The target is DNA polymerase III subunit psi.

Target sequence: MIIVAEQKPTQKIYYDILNAIHITEEQVLFLTPQQLIIPADEIKTVIWFIDITLDESWVNPLTIQTTSLDQLAKTPQQKRQLWQKLCQYENHFHPDRT

Starting minibinder sequence: SFPRAVEGALREIERAAKTDSPEEVAETAMPLIKQIVMDFPEVSLRELRELFRRVLEELRRSAPGVDVDALEGSEEWRGLRRWAERVISQ

Here is the predicted structure of the unmutated complex.
């Protein structure tokens, strides 16, 4: 999984989400927006944008975009929607678990 | 494409070298390589070696404060190379 944010996430909610979908830190690639050099049509990995505004030209079915982690922690409905979406992508994280 | 992604990584290293410390620039190179390998696991060993060679060459050119020989010999860099070779062999 790729995570794109201005700063590397350190909040408890971030680790709680990774644990819930059985992703270790080793399976995560953190990038700043400037370090994301592969265009949307060539991304083959689930990519999660945290508090990043996406250009309307960004079209990729593996994209997840959320508000800041601090806002997610305060918003149970948004957190639940994120968790449901991440569960749908679980096979992309664990191809050998089938 | 893989060639376009390589060029993108080289441009980002050059850009970072103008504003960031040598340590920060060297640290940036690793996630750029990881991003490319994760997205292009089908590349040949020769193409992978070329990616690594071009990144180190760009670091020498754009970031003279980086000790590229020490970086290349480091356990972090050697681990990255081994990981990348494992990924493309699958």
């Amino acid at each position: 999984m790729i995570i794109v944010a201005e700063q590397k996430p350190t909040q408890k909610i971030y680790y709680d989400i990774l644990n819930a979908i059985h992703i270790t830190e080793e399976q995560v690639l953190f990038l700043t927006p400037q370090q994301l050099i592969i265009p949307a049509d060539e991304i083959k990995t689930v990519i999660w944008f945290i508090d990043i505004t996406l250009d309307e030209s960004w079209v990729n079915p593996l994209t997840i975009q959320t508000t800041s982690l601090d806002q997610l922690a305060k918003t149970p409905q948004q957190k639940r929607q994120l968790w449901q979406k991440l569960c749908q992508y679980e096979n992309h994280f664990h191809p050998d678990r089938t | 494409s893989f060639p376009r992604a390589v060029e993108g990584a080289l441009r980002e290293i050059e850009r970072a070298a103008k504003t960031d410390s040598p340590e920060e620039v060297a640290e940036t190179a690793m996630p750029l390589i990881k991003q490319i390998v994760m997205d292009f696991p089908e590349v040949s060993l020769r193409e992978l070696r070329e990616l690594f060679r071009r990144v180190l060459e760009e670091l020498r050119r754009s970031a003279p404060g980086v000790d590229v020989d020490a970086l290349e010999g480091s356990e972090e860099w050697r681990g990255l190379r081994r990981w990348a070779e494992r990924v493309i062999s699958q």

All structures here are computed rather than measured, so every effect on binding is a prediction.

The first mutant combines Ala9Phe and Leu32Lys. In the starting binder, Ala9 on helix 1 grazes target Ile37, while Leu32 on helix 2 rests against target Gln35 and Ile37. Predicted affinity falls sharply, and the starting design is kept. No reliable bound arrangement emerges. Extra bulk or a charge beside the hydrophobic Ile37 could each be responsible.

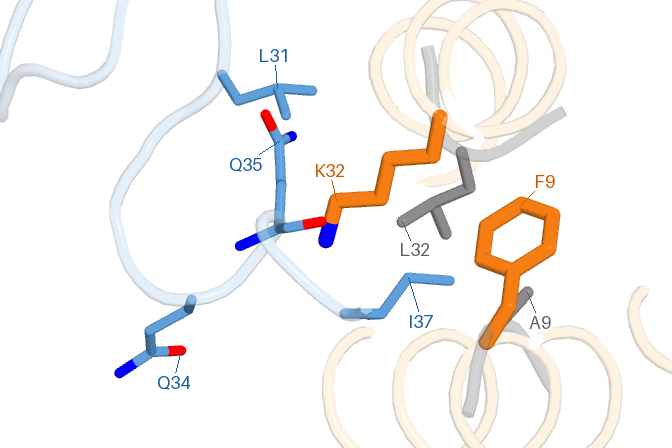
Leu32Lys and Ala9Phe are laid onto the earlier design's pose, with old side chains in gray, new ones in orange, and target Leu31, Gln34, Gln35 and Ile37 in blue. Here and below, any dashes link polar atoms that lie close in one sampled model; the text follows the consensus of the predictions, so the two can differ.

Ala9Gln changes only the alanine at the edge of target Ile37. By the model, this mutant is far less likely to bind, and it is discarded. Again the binder cannot be placed with confidence. Since both mutants enlarge residue 9, the position may have room only for a small side chain.

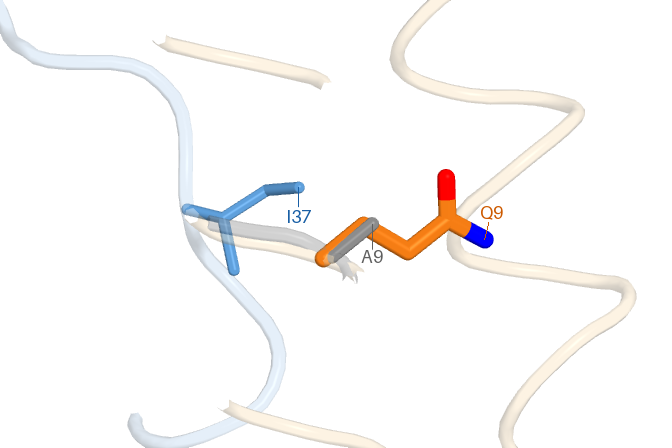
Ala9Gln is laid onto the earlier design's pose beside target Ile37.

Asp39Asn alters a helix 2 residue that lies against target Ile38, Ile43 and Lys44 and shares backbone-mediated hydrogen bonds with that lysine. Predicted affinity rises, making this the best design so far. Asn39 still touches both isoleucines and hydrogen bonds to the backbone of target Glu42 and Lys44. Elsewhere, binder Glu12 gains contacts with target Gln34 and Ile37, and binder Arg15 reaches Gln34. The amide probably helps because it can donate hydrogen bonds and removes a negative charge near target Glu42.

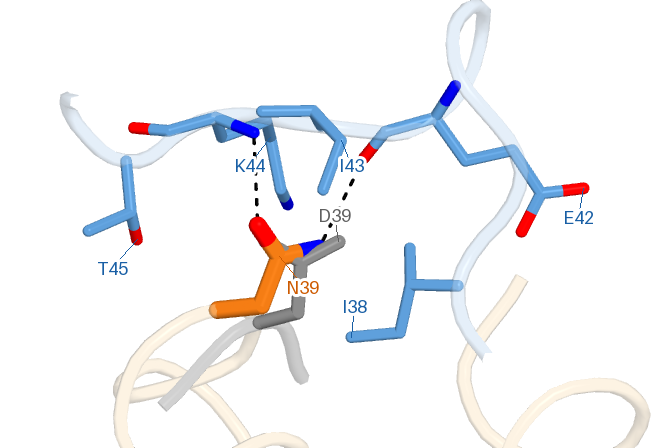
Asp39Asn is shown with target Ile38, Glu42, Ile43, Lys44 and Thr45.

With Asn39 carried forward, Glu12Met replaces the helix 1 glutamate that hydrogen bonds to target Gln34 and touches both it and Ile37. Predicted affinity is essentially unchanged, so glutamate stays. Methionine retains only the Ile37 contact, and binder Arg15 also loses its packing against Gln34, suggesting that this target glutamine contributes little.

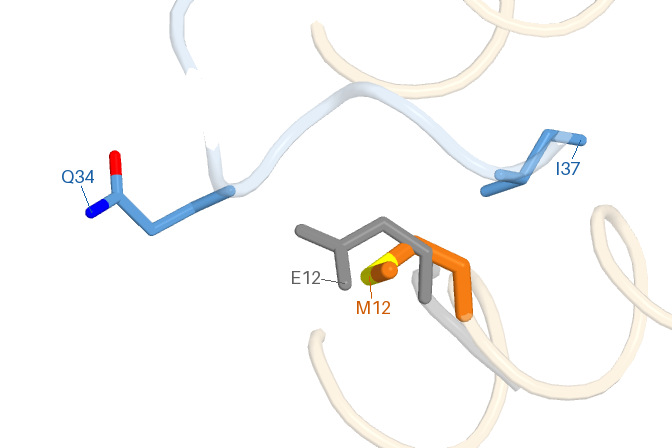
Glu12Met is shown with target Gln34 and Ile37.

Gln35Gly removes a helix 2 side chain that sits among target Leu31, Leu36, Ile37 and Ile38 and hydrogen bonds to the backbone of target Gln35, Ile37 and Ile38. The modelled interaction gets weaker, and the change is dropped. Glycine only brushes target Leu29 and Ile38, and helix 1 loses contacts with target Gln34. The likely cost is an unfilled hydrophobic patch, although glycine may also loosen the helix.

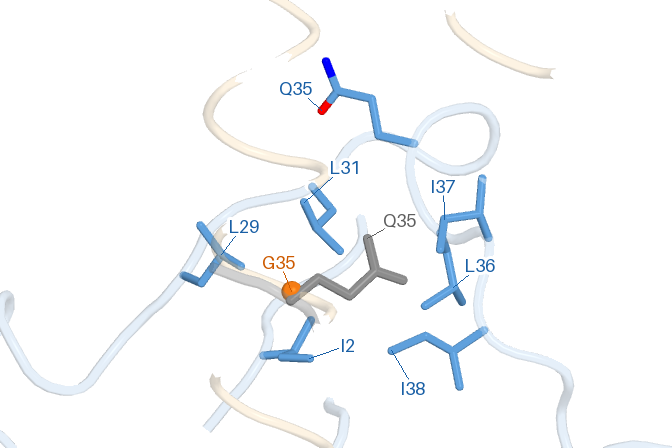
Gln35Gly is shown among target Leu29, Leu31, Gln35, Leu36, Ile37 and Ile38.

Gln35Ile exchanges the same glutamine, with its packing and its bonds to the target backbone, for a branched hydrocarbon. Predicted affinity stays about level, and the best design so far is retained. Isoleucine gives up those bonds and target Leu36 but reaches target Ile2 and Leu29, while binder Thr28 gains a hydrogen bond to target Gln35. Hydrophobic contact appears to make up for the lost polar interactions.

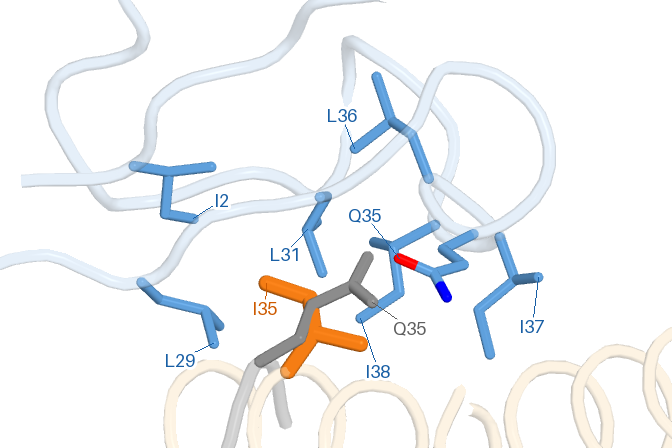
Gln35Ile is shown among target Ile2, Leu29, Leu31, Leu36, Ile37 and Ile38.

Met38Ala shortens a helix 2 residue that leans on target Met1 and Leu29 and hydrogen bonds through its backbone to target Thr45. Predicted affinity is lower, so methionine remains. Alanine makes no lasting contact with the target, and binder Glu12 and Arg15 lose contacts too. A long nonpolar side chain seems necessary to reach the target's strands from here.

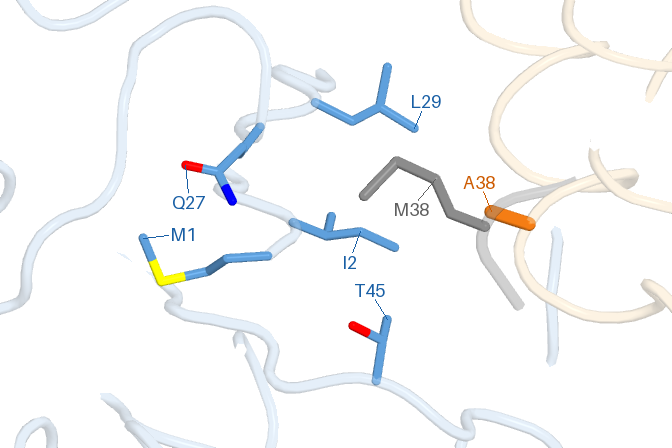
Met38Ala is shown with target Met1, Ile2, Gln27, Leu29 and Thr45.

The next mutant pairs Pro31Ala with Gln35Phe on helix 2. The proline skims target Leu29, Leu31 and Gln35, and the glutamine occupies the patch formed by target Leu31 and Leu36 through Ile38. The modelled interaction gets stronger, and both changes join Asn39 in the best design so far. Phe35 covers that patch and extends to target Ile2, Leu29 and Ile43, whereas Ala31 remains marginal. Binder Ala5, Thr28 and Met38 gain contacts with target Ile38, Gln35 and Ile2, respectively, while binder Glu12 and Leu32 leave Ile37. The ring's broad hydrophobic coverage is a plausible explanation, but its effect cannot be separated from that of removing a helical proline.

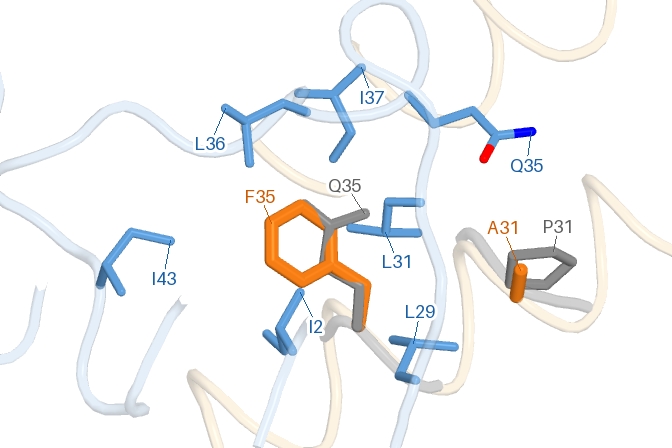
Gln35Phe and Pro31Ala are shown with target Ile2, Leu29, Leu31, Gln35, Leu36, Ile37 and Ile43.

Phe35Gln and Asn39Val together replace the ring on that patch and the asparagine, which now touches target Ile38 and Ile43 and hydrogen bonds with Lys44 and Thr45. Predicted affinity falls, and neither change is kept. Binder Gln35 recovers its bonds to the target backbone but misses Ile2, Leu29 and Ile43. Val39 keeps the isoleucine contacts without any hydrogen bonds. Either loss could account for the result.

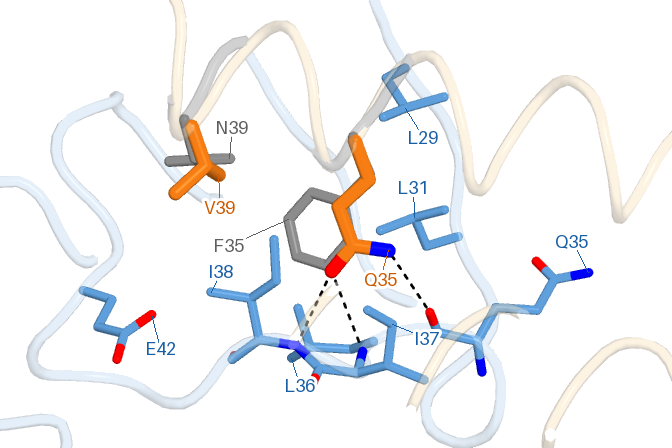
Phe35Gln and Asn39Val are shown with target Leu29, Leu31, Leu36, Ile37, Ile38 and Glu42.

Ala31Leu enlarges a residue in light contact with target Leu29 and Leu31, while Phe35Glu puts an acid in place of the ring spanning the hydrophobic patch. The model makes this mutant less likely to bind, and it is set aside. Binder Leu31 stays peripheral. Glu35 bonds to the backbone of target Ile37 and Ile38 but no longer reaches Ile2, Leu29 or Ile43. A charge among these nonpolar residues is probably costly, though the leucine may contribute.

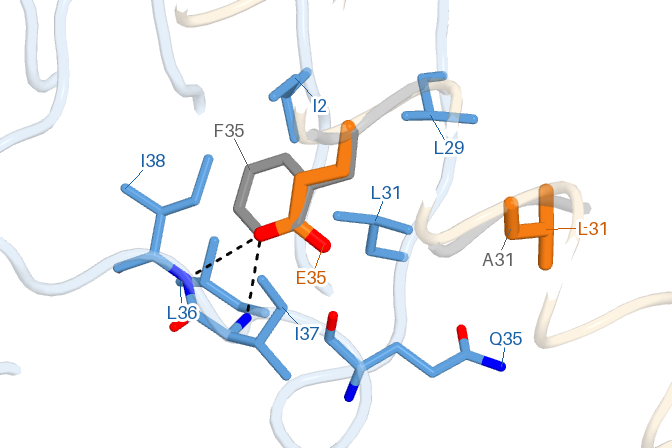
Phe35Glu and Ala31Leu are shown with target Ile2, Leu29, Leu31, Leu36, Ile37 and Ile38.

Glu12Ile and Glu42Gln each remove a negative charge from the binder. Glu12 lies against target Gln34 and Gln35, and the binder's loop residue Glu42 forms a salt bridge with target Lys44. The modelled interaction weakens, so both glutamates stay. Ile12 shifts to target Ile37, Gln42 hardly meets Lys44, and binder Ala5, Thr28 and Asn39 each lose an interaction. The cost may come from the missing salt bridge or from these wider rearrangements.

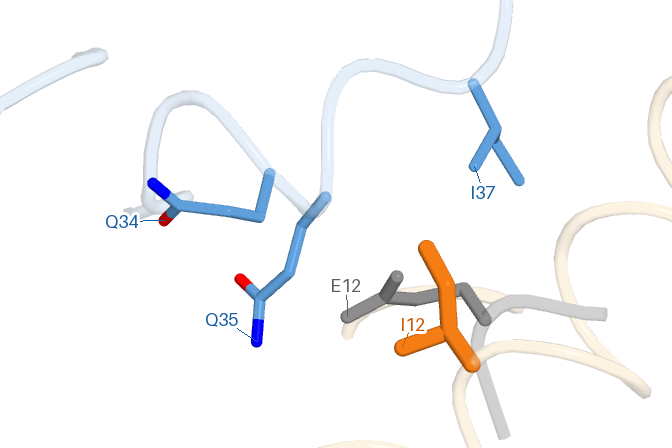
Glu12Ile is shown with target Gln34, Gln35 and Ile37.

Phe40Ala and Glu42Tyr both lie in a binder loop, where Phe40 contacts target Ile38 and Glu42, and the binder's own Glu42 pairs with target Lys44. Predicted affinity holds roughly steady, and the changes are not adopted. Ala40 has no persistent target contact, and Tyr42 only grazes the lysine. Unless the changes offset each other, both the Phe40 packing and the salt bridge appear dispensable.

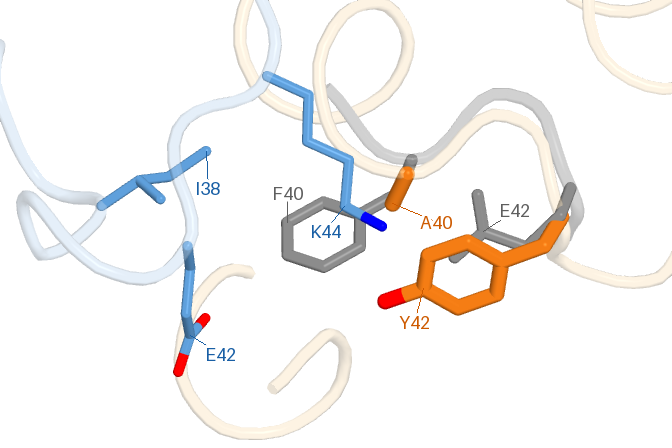
Phe40Ala and Glu42Tyr are shown with target Ile38, Glu42 and Lys44.

Gly8Tyr adds a ring to helix 1 where glycine makes only faint contact with target Ile37. Predicted affinity is much lower, and glycine is retained. Tyrosine settles against Ile37, while binder Phe40 parts from target Glu42. These contacts do not explain so large an effect, though crowding around helix 1 is possible.

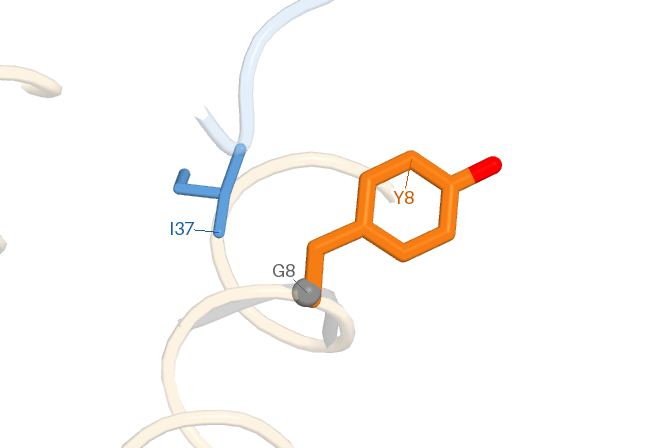
Gly8Tyr is shown beside target Ile37.

Phe35Trp enlarges the ring lying among target Ile2, Leu29, Leu31, Leu36, Ile37, Ile38 and Ile43. The modelled interaction becomes far weaker, leaving phenylalanine in place. Tryptophan touches the same residues, but binder Ala5 loses target Ile38. Binder Asn39 loses target Ile43 and a hydrogen bond to Lys44, while gaining one to the backbone of target Glu42. The larger ring may fit poorly and displace its neighbours without covering any additional target residue.

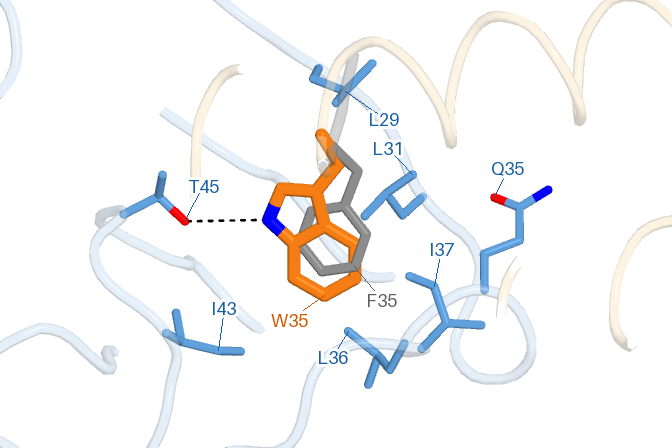
Phe35Trp is shown with target Leu29, Leu31, Gln35, Leu36, Ile37, Ile43 and Thr45.

Ala5Lys lengthens a helix 1 residue that rests on target Ile38. Predicted affinity falls steeply, and the change is rejected. Lysine keeps that contact and adds a salt bridge to target Glu42, but binder Ser1 loses its backbone hydrogen bond to the same glutamate. Binder Met38 and Asn39 also lose packing against target Thr45 and Ile43, respectively. Accommodating the long side chain apparently costs more than the charge pair returns.

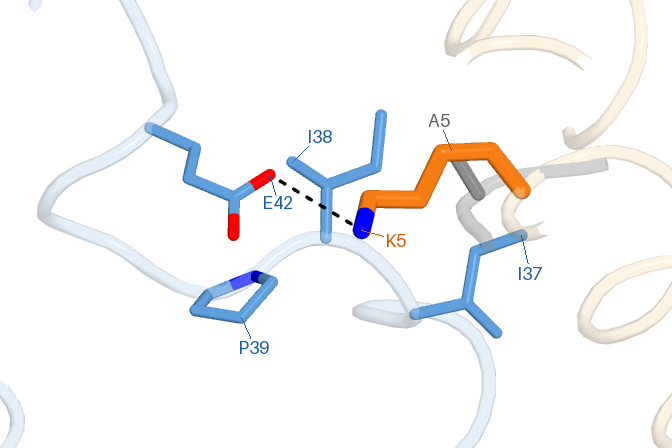
Ala5Lys is shown with target Ile37, Ile38, Pro39 and Glu42.

Arg15Lys preserves the charge of a helix 1 residue that just reaches target Gln34. By the model, the mutant is about as likely to bind, and arginine stays. Lysine has no consistent target contact, which suggests that this position lies at the margin of the interface.

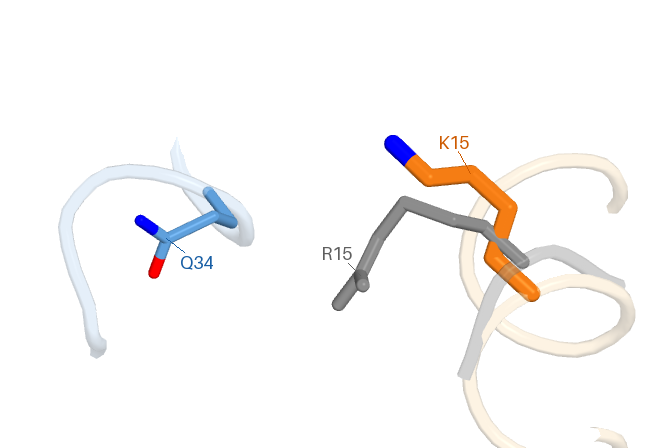
Arg15Lys is shown beside target Gln34.

The best design overall carries Pro31Ala, Gln35Phe and Asp39Asn, and its predicted affinity is far higher than that of the starting design, with a confidently modelled interface.

Final sequence: SFPRAVEGALREIERAAKTDSPEEVAETAMALIKFIVMNFPEVSLRELRELFRRVLEELRRSAPGVDVDALEGSEEWRGLRRWAERVISQ

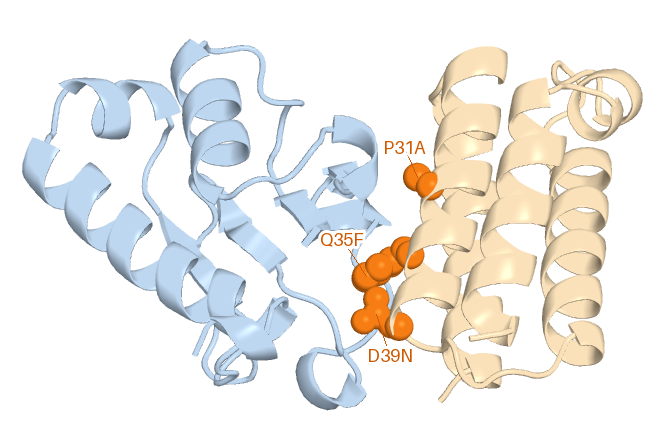
The whole final complex is shown with the target in pale blue, the binder in pale orange, and the side chains that differ from the start as orange spheres.

The predictions favor a binder whose helix 2 covers the hydrophobic surface formed by target Ile2, Leu29, Leu31, Leu36, Ile37, Ile38 and Ile43. Phenylalanine at binder position 35, introduced with alanine at 31, serves best among the combinations tried. Position 38 favors a long nonpolar side chain such as methionine to reach the target's strands, and position 39 favors a neutral amide that can hydrogen bond with the target loop around Lys44 and Thr45. Binder positions 15, 40 and 42 appear more tolerant, and position 12 accepts methionine, although Glu12Ile with Glu42Gln lowers predicted affinity.

The predictions also favor keeping binder positions 5, 8 and 9 small where helix 1 approaches target Ile37 and Ile38, even when a larger residue offers new packing or a salt bridge. They argue against shortening Met38 to alanine, against glycine or tryptophan at position 35 and, less certainly because those changes came in pairs, against replacing Phe35 with a polar or charged side chain.